# Changing an antibody Fv against a bacterial HPt domain-containing protein

The target, a bacterial HPt domain-containing protein: MEWVDRKVLQQLAEDIGPDMLPVVIAVFIEEVGEQLSQLRPLYEQGEWEALARVAHSMKSSCGSYGAMTSYQQVMALEMASKQADVAEAERQLQLLEASLPQVLAFLTDYQ

The starting Fv, with heavy (HC) and light (LC) variable domains: VH: DVQLQESGPGLVKPSQSLSLTCTVTGYSITRNQLFNWIRQFPGNKLEWMGYILNDEIINYNPSLKSRISITRDTSKNQFFLQLNSVTTEDTATYYCAIFEGYDHYWGQGTLVTVSA VL: DIVLTQSPTIMSVSPGEKVTLTCSASSSSINSYLYWYQQKPGSSPKVWIYSASKLASGVPARFSGSGSGTSYSLTISSMEAEDAASYFCLQLFKNPKTFGGGTKLELK

Modelled complex:
């Protein structure tokens, strides 16, 4: 499975300039890594609105970098959070805890 | 070790504003967890006042929404409470607290008396 | 707002007796997003039980939590002098976060 669509990364490089791609990838890794670490604590304390807002932000980031499996998972997490659907939110959170480290590892090595 | 310390004036006159600082050591407020203000009235009733998670996600108790502001200064690792238009009913012990999932860290509390 | 009603308000208990404190939520289920705090005079509240039934670190095994939906309990299997304190429930399922009114547990 490809965790990141290389064509999306190539298009991003064309849009911002190839010299900027490593810079924005580094920001993505740090920001998304921090956001991932927030998800489970927010879930554990019933912070559904905050969980939905963090997932929403991650959805945009994942889409921009071609991480489409994670994109679908954060979208589902956002939806579950808006409904306070405890079981579905945990299911998607477990999936993200498996997928996002792979995305970050891929992007770390891509440079 | 995580430590929280409330500071600010212990006496405030009615109709003025109450301003408190929470100074955090051993925990970075840039971790973007729940940084809460909670107060305990005479008679021991507890009231959650609100939290700041980051500069974009802030949540207030609706009972205080028109009077409350919670802010932070990440460079000083501090977060702040402002409560406007206080009355004697705002006399309470004020706590700052960090809620990170199941881990809850509380300050020692500071008594604020609202009196003429 | 979800109102938490704690019962009883005050309880005096002899050493060795079983204690049960209750906390009832005003709405439908809070899905076990319920915490119990212990507070002694002059101190800030401390998490005692989280997720309705899980003991915080350092809490003696004589304590237990139970319940689901809107009805929750804290139980001490055998009262000890050090257990005399005020106990508050807190729900985290829906903002605003709300506390119960507390139960003051005294040693008889």
């Amino acid at each position: 499975m490809e965790w990141v669509d290389r064509k999306v990364l190539q298009q991003l490089a064309e849009d911002i300039g190839p010299d900027m791609l490593p810079v924005v990838i580094a920001v993505f890794i740090e920001e998304v890594g921090e956001q991932l670490s927030q998800l489970r604590p927010l879930y554990e304390q019933g912070e559904w609105e905050a969980l939905a807002r963090v997932a929403h932000s991650m959805k945009s980031s994942c889409g921009s970098y071609g991480a489409m499996t994670s994109y679908q998972q954060v979208m589902a997490l956002e939806m579950a959070s808006k409904q306070a659907d405890v079981a579905e939110a945990e299911r998607q959170l477990q999936l993200l805890e498996a997928s996002l480290p792979q995305v970050l590892a891929f992007l770390t090595d891509y440079q | 070790d995580v430590q929280l310390q409330e500071s600010g004036p212990g006496l405030v006159k009615p109709s003025q504003s109450l301003s408190l600082t929470c100074t955090v050591t051993g925990y970075s407020i840039t971790r973007n967890q729940l940084f809460n203000w909670i107060r305990q009235f005479p008679g021991n009733k507890l009231e959650w006042m609100g939290y700041i998670l980051n500069d974009e996600i802030i949540n207030y108790n609706p009972s205080l929404k028109s009077r409350i502001s919670i802010t932070r200064d990440t460079s000083k690792n501090q977060f702040f409470l402002q409560l406007n238009s206080v009355t004697t009913e705002d006399t309470a012990t004020y706590y700052c607290a960090i809620f990170e999932g199941y881990d809850h860290y509380w300050g020692q509390g500071t008594l604020v008396t609202v009196s003429a | 707002d979800i109102v938490l009603t704690q019962s009883p308000t005050i309880m005096s208990v002899s050493p060795g007796e079983k204690v049960t404190l209750t906390c009832s939520a005003s709405s439908s289920s809070i899905n076990s997003y319920l915490y119990w705090y212990q507070q002694k005079p002059g101190s800030s509240p401390k998490v005692w039980i989280y997720s309705a039934s899980k003991l915080a670190s350092g809490v003696p095994a004589r304590f237990s939590g139970s319940g689901s939906g809107t009805s929750y309990s804290l139980t001490i299997s055998s009262m000890e002098a050090e257990d005399a304190a005020s106990y508050f429930c807190l729900q985290l399922f829906k903002n605003p976060k709300t506390f119960g009114g507390g139960t003051k547990l005294e040693l008889k």

Numbering is sequential along each chain. Antibody residues carry HC or LC, and residues without a prefix belong to the target.

The site is a mostly helical surface around a short loop containing Gly46 and Glu47. It mixes polar side chains such as Gln38, Glu44 and Gln45 with hydrophobic ones such as Pro41, Leu42, Trp48 and Val86. All structures and effects here are computed predictions, judged at the interface rather than measured. Each mutant is compared with the template, meaning the best design so far.

## HC p.Leu34Tyr, p.Leu53Ser and p.Glu100Met

With HC p.Leu34Tyr, p.Leu53Ser and p.Glu100Met, predicted binding is much weaker. In the template, HC Leu34 lies against Gln45 and Glu47, HC Leu53 against Leu42, and HC Glu100 against Pro41. The mutant cannot be placed reliably, so its contacts are unknown. Tyrosine may crowd the loop and serine may leave Leu42 uncovered, but the effects cannot be separated.

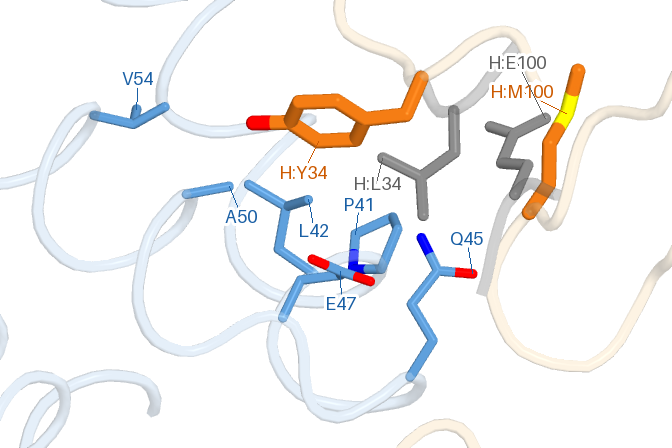
HC p.Leu34Tyr and p.Glu100Met, overlaid on the template's pose near Pro41, Gln45 and Glu47, with old side chains gray, new ones orange and target residues blue. The close-ups each come from a single predicted structure, whose polar contacts are dashed; a bond that most other predictions lack is treated as absent in the text.

## LC p.Tyr33Thr

Predicted affinity falls sharply with LC p.Tyr33Thr alone. This CDR-L1 tyrosine hydrogen bonds to the backbone of Tyr43 and rests against Glu44, Gln45, Gly46, Trp48 and Val86. With threonine, no dependable binding orientation emerges. Threonine also has a hydroxyl, but it is probably too short to reach the same backbone, and it has no ring to cover that surface.

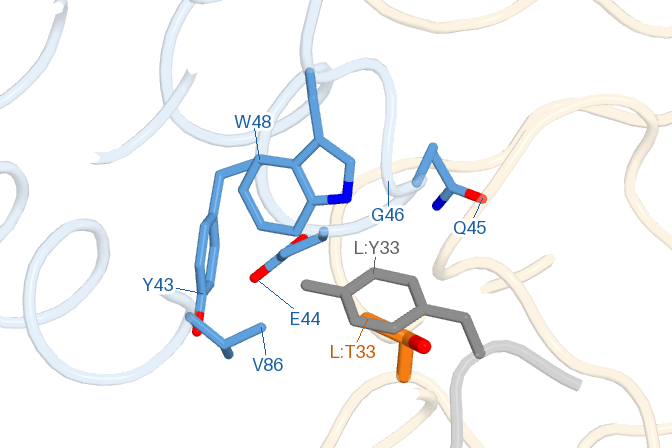
LC p.Tyr33Thr beside the target stretch from Tyr43 to Gly46, with Trp48 and Val86.

## HC p.Gly101Tyr and LC p.Phe93Ala

Combining HC p.Gly101Tyr with LC p.Phe93Ala is expected to hurt badly. HC Gly101, in CDR-H3, uses its backbone to hydrogen bond to Gln45. LC Phe93, in CDR-L3, both lies against Trp48 and bonds to it through its own backbone. The mutant's placement is uncertain. Alanine removes a ring well suited to tryptophan, a plausible cost, though neither change is tested alone.

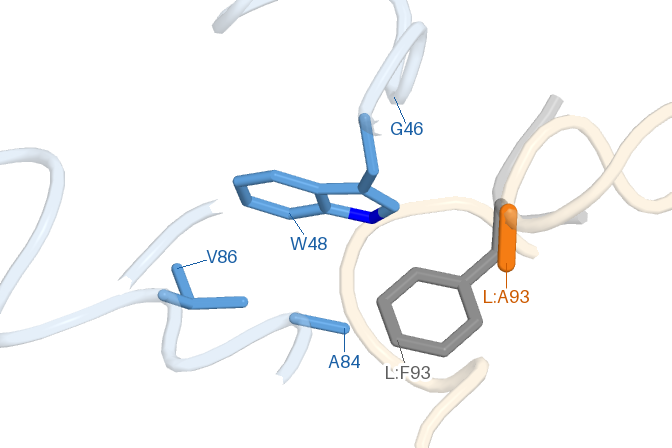
LC p.Phe93Ala with Gly46, Trp48, Ala84 and Val86.

## HC p.Glu56Asp, HC p.Gly101Thr and LC p.Lys97Tyr

The mutant carrying HC p.Glu56Asp, HC p.Gly101Thr and LC p.Lys97Tyr is predicted to destabilize the complex greatly. HC Glu56 only grazes Arg53, whereas HC Gly101 bonds to Gln45 and LC Lys97 forms a salt bridge with Glu47. No trustworthy model of the new interface results. Tyrosine cannot supply lysine's positive charge, which may account for part of the loss.

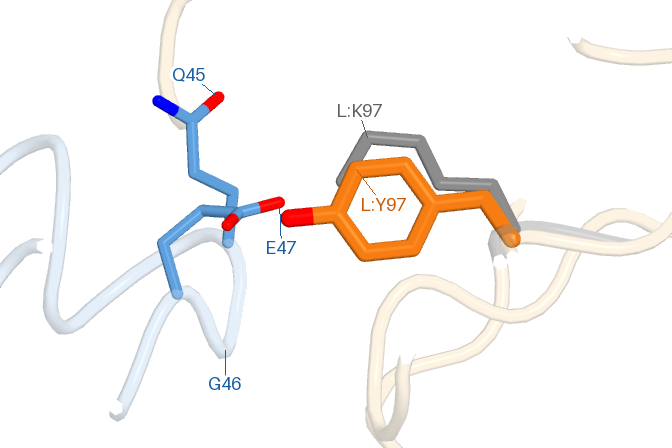
LC p.Lys97Tyr, overlaid on the template's pose near Gln45, Gly46 and Glu47.

## HC p.Asn32Glu

HC p.Asn32Glu makes predicted binding weaker. The CDR-H1 asparagine hydrogen bonds to Gln38 through its backbone, while glutamate only brushes that residue. HC Gln33 also leaves Pro41 and HC Leu53 leaves Leu42, although the HC Phe99 backbone gains a bond to Gln45. A longer, negative side chain may be a poor match for a helix that already carries Glu34.

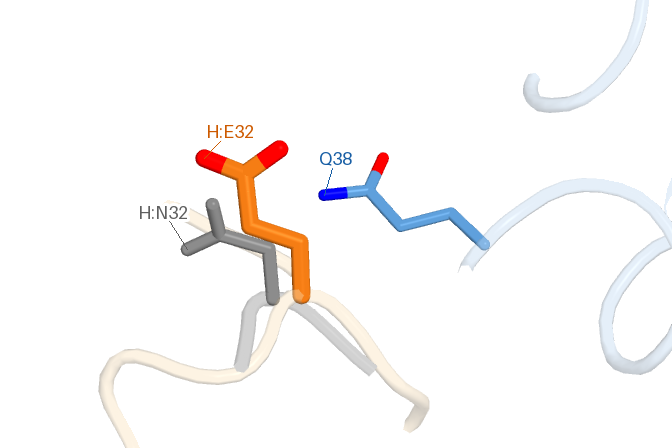
HC p.Asn32Glu next to Gln38.

## HC p.Asn32Asp, HC p.Ile57Thr and LC p.Leu92Ile

Predicted affinity decreases steeply with HC p.Asn32Asp, HC p.Ile57Thr and LC p.Leu92Ile. The original residues meet Gln38, Arg53 and Gln45, respectively, and the mutant has no convincing position on the target. The changes look conservative, yet aspartate adds charge, threonine loses hydrophobic surface, and isoleucine branches closer to the backbone than leucine. Any of them could contribute.

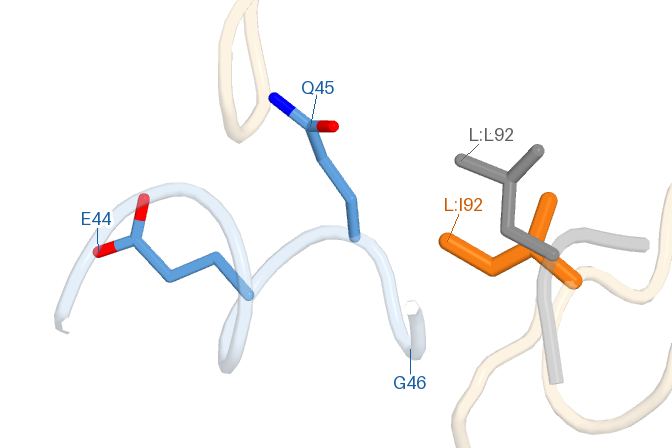
LC p.Leu92Ile with Glu44, Gln45 and Gly46.

## HC p.Ile57Gln

HC p.Ile57Gln leaves predicted affinity about the same. Glutamine lies against Arg53 as isoleucine does, suggesting that this CDR-H2 position accepts a polar side chain. HC Gln33 trades its Pro41 contact for a hydrogen bond to Gln45, while HC Asn32 loses its bond to Gln38 and HC Leu53 loses Leu42. With no net gain, the template keeps isoleucine.

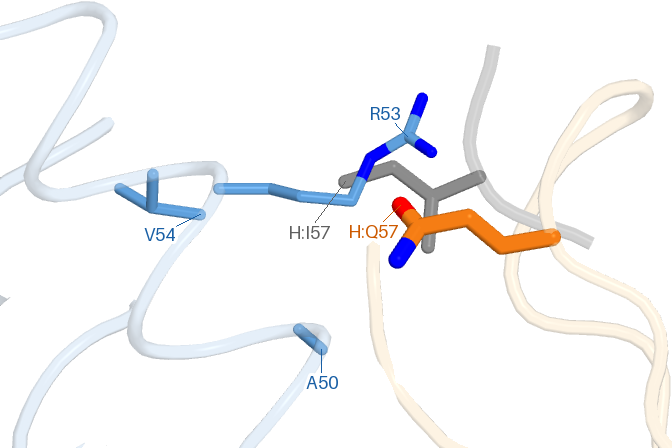
HC p.Ile57Gln with Ala50, Arg53 and Val54.

## HC p.Gln33Glu, HC p.Leu53Lys and LC p.Phe93Ser

Together, HC p.Gln33Glu, HC p.Leu53Lys and LC p.Phe93Ser give far weaker predicted binding. The template residues cover Pro41, Leu42 and Trp48, respectively, and the mutant's binding mode is unresolved. Each change puts a charged or small polar group opposite a hydrophobic one. That mismatch is a reasonable explanation, though no single change can be blamed.

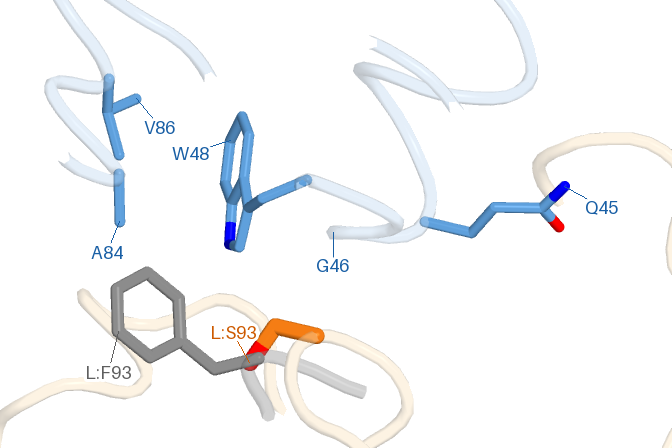
LC p.Phe93Ser, overlaid on the template's pose near Trp48, Ala84 and Val86.

## HC p.Asn59Ser and LC p.Asn31Gly

With HC p.Asn59Ser and LC p.Asn31Gly, predicted binding is stronger. HC Asn59 skims Glu49 and LC Asn31 sits against Val86, but neither replacement keeps a consistent target contact. HC Gln33 and HC Leu53 also lose Pro41 and Leu42. The contacts therefore do not explain the gain, although glycine might let CDR-L1 settle more easily. Both changes enter the template.

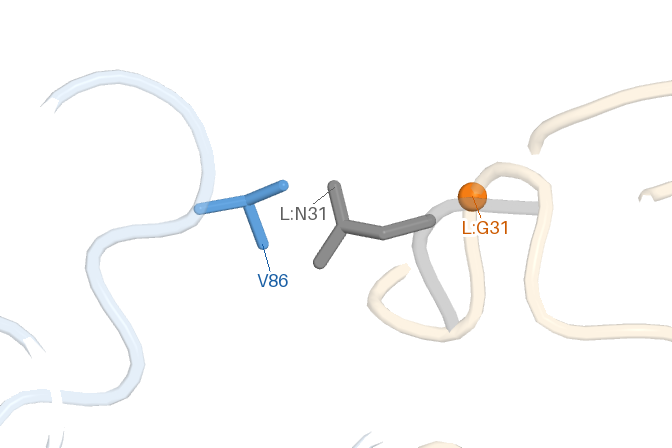
LC p.Asn31Gly next to Val86.

## LC p.Asn95His

Predicted affinity rises with LC p.Asn95His. Asparagine at this CDR-L3 position hydrogen bonds to Glu47. Histidine keeps that bond and also lays its ring against the glutamate. The added surface contact is a likely source of the gain in this template, and histidine is carried forward.

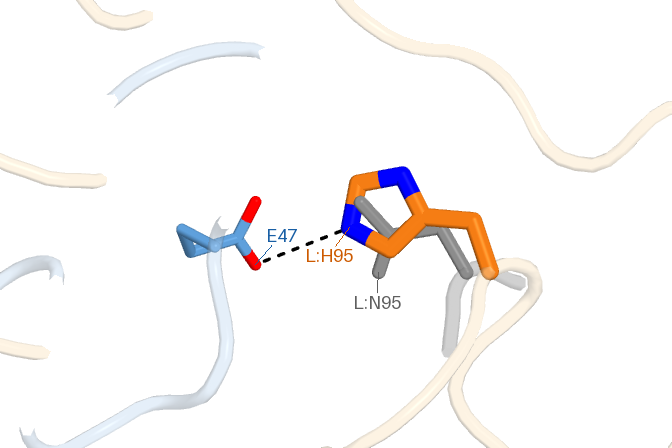
LC p.Asn95His next to Glu47.

## HC p.Arg31Val, HC p.Phe99Val and LC p.Phe93Trp

HC p.Arg31Val, HC p.Phe99Val and LC p.Phe93Trp together are predicted to destabilize the complex severely. Beforehand, HC Arg31 lightly meets Glu34 and Gln38, HC Phe99 grazes Gln45, and LC Phe93 engages Trp48. None of the replacements holds a lasting contact, and the Fv shifts. HC Asn32 loses its bond to Gln38, while HC Glu56 and HC Ile57 come away from Arg53. Tryptophan may be too bulky here, but the valines could also be responsible.

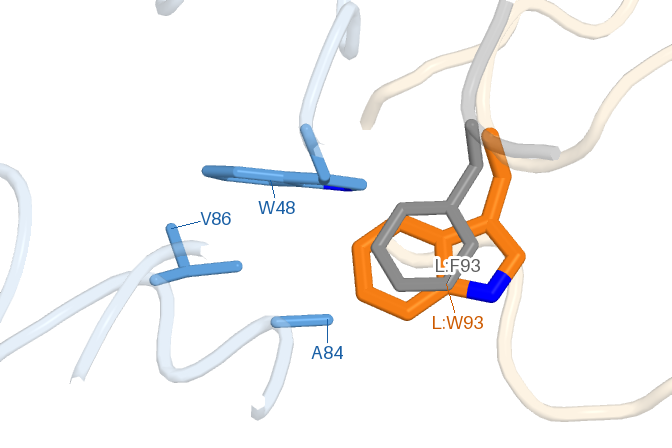
LC p.Phe93Trp with Trp48, Ala84 and Val86.

## HC p.Asn32Ser and p.Gly101Asp

Predicted affinity drops a long way with HC p.Asn32Ser and p.Gly101Asp. In this template HC Asn32 bonds to Glu34 and Gln38, and serine still bonds to both. HC Gly101 now only skirts Pro41, Glu44 and Gln45. Aspartate settles against Pro41, which HC Glu100 loses, and the HC Phe99 backbone gains a bond to Gln45. These contacts do not readily explain the drop, but a new negative charge near Glu44 could be unfavorable.

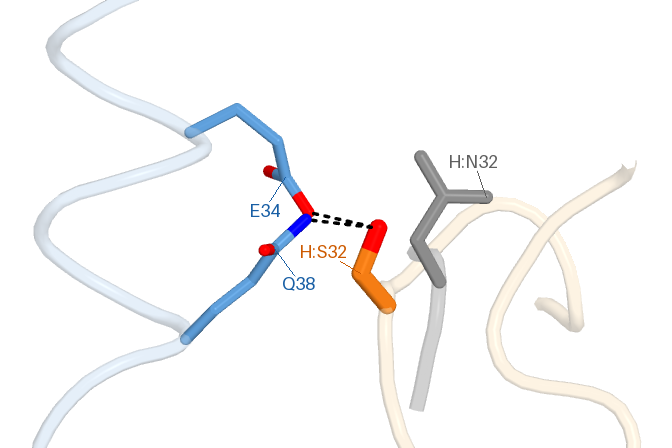
HC p.Asn32Ser with Glu34 and Gln38.

## HC p.Leu53Ile and LC p.Phe93Leu

The pair HC p.Leu53Ile and LC p.Phe93Leu is expected to hurt considerably. At HC position 53 little differs: both residues brush Gln38 and Leu42, and isoleucine just reaches Ala50. LC Leu93, however, loses phenylalanine's backbone bond and close fit to Trp48, only skimming it and Gly46. This points toward the LC change, without isolating it, and suggests that hydrophobicity alone cannot replace the flat ring.

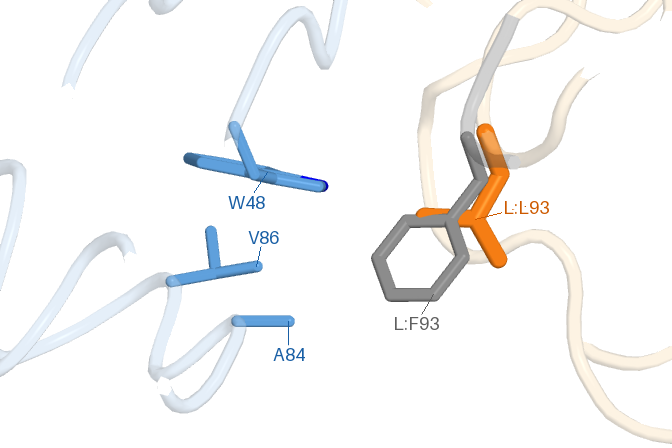
LC p.Phe93Leu with Trp48, Ala84 and Val86.

## HC p.Arg31Gly and LC p.Tyr33Phe

Predicted binding becomes much weaker with HC p.Arg31Gly and LC p.Tyr33Phe. HC Arg31 has only glancing contacts with Glu34 and Gln38, while LC Tyr33 covers a broad patch and bonds to the Tyr43 backbone. The mutant cannot be positioned with confidence. Phenylalanine keeps the ring but lacks the hydroxyl, so that bond may matter. Losing arginine's charge near Glu34 could also contribute.

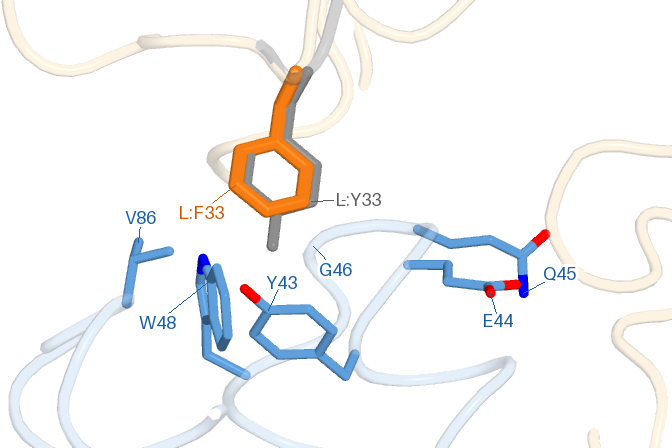
LC p.Tyr33Phe among Tyr43, Gln45, Trp48 and Val86.

## HC p.Gly101Tyr, HC p.Tyr102Asn and LC p.His95Asn

With HC p.Gly101Tyr, HC p.Tyr102Asn and LC p.His95Asn, predicted affinity increases. HC Tyr101 takes over the Glu44 contact from HC Tyr102, whose replacement makes no persistent contact. LC Asn95 keeps the bond to Glu47 but gives up histidine's extra surface. HC Asn32 swaps its backbone bond to Gln38 for a close fit there and a bond to Ser37. HC Leu34 moves from Glu47 to Gln45, and HC Glu56 loses its bond to Arg53.

The ring may suit Glu44 better from its new position, though credit belongs to the combination. The earlier loss with HC Tyr101 may thus reflect the accompanying LC Ala93 or the retained HC Tyr102. All three changes enter the template.

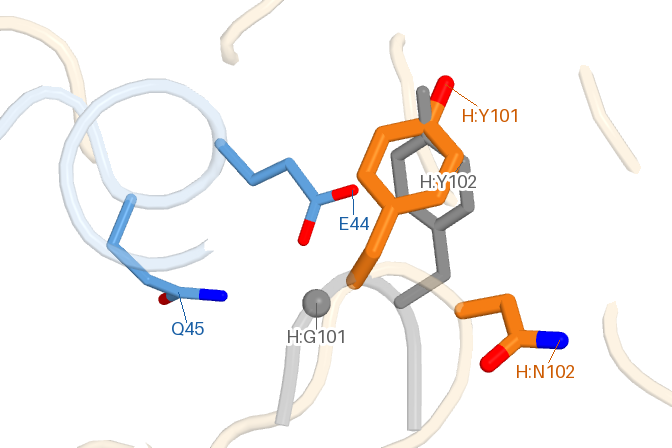
HC p.Gly101Tyr and p.Tyr102Asn near Glu44 and Gln45, with the previous binder overlaid on the new pose.

## LC p.Asn95Ser

LC p.Asn95Ser makes little difference to predicted binding. The shorter serine loses the hydrogen bond to Glu47. HC Ile57 also leaves Leu42, and the HC Glu100 backbone loses its bond to Gln45. The LC Asn95 bond appears dispensable here, perhaps because HC Tyr51 and LC Lys97 also engage Glu47. The template keeps asparagine.

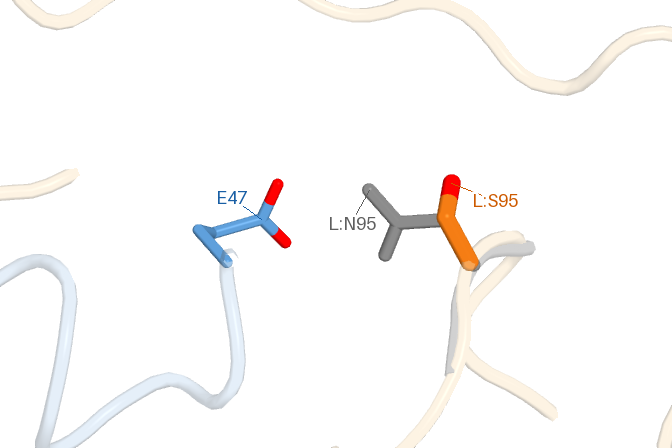
LC p.Asn95Ser next to Glu47.

## The resulting design and what the target favors

The best design overall: VH: DVQLQESGPGLVKPSQSLSLTCTVTGYSITRNQLFNWIRQFPGNKLEWMGYILNDEIISYNPSLKSRISITRDTSKNQFFLQLNSVTTEDTATYYCAIFEYNDHYWGQGTLVTVSA VL: DIVLTQSPTIMSVSPGEKVTLTCSASSSSIGSYLYWYQQKPGSSPKVWIYSASKLASGVPARFSGSGSGTSYSLTISSMEAEDAASYFCLQLFKNPKTFGGGTKLELK

It carries HC p.Asn59Ser, HC p.Gly101Tyr, HC p.Tyr102Asn and LC p.Asn31Gly, with LC position 95 back at asparagine. Its predicted binding is much stronger than at the start, and its interface is modelled with confidence.

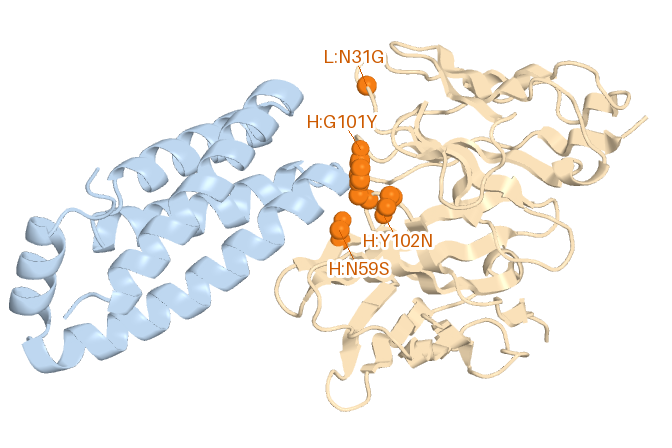
The whole final complex, with the target pale blue, the binder pale orange and side chains that differ from the start as orange spheres.

The predictions favor an interface centered on Tyr43 through Trp48. The clearest preference is for LC Tyr33, whose ring covers this stretch while its hydroxyl reaches the Tyr43 backbone. LC Phe93 suits Trp48 and Ala84: every mutant replacing it fares far worse, though always alongside other changes. Glu47 is met by a positive charge, LC Lys97, and a hydrogen bond donor, HC Tyr51, while LC position 95 is more forgiving.

Glu44 is best served by HC Tyr101, as tested with HC Asn102. Gln45 sits against HC Leu34 and LC Leu92 and bonds to the HC Glu100 backbone. Along the helix, the models favor neutral, polar HC Asn32 for Glu34, Ser37 and Gln38, with HC Gln33 on Pro41 and hydrophobic HC Leu53 and HC Ile57 on Leu42, although glutamine is tolerated at HC position 57. Small residues at HC position 59 and LC position 31 are favored as a pair.

The predictions argue against shrinking LC Tyr33 or making HC position 32 acidic. More tentatively, they discourage replacing LC Phe93 or HC Arg31, removing the charge of LC Lys97, and placing an acid at HC position 101.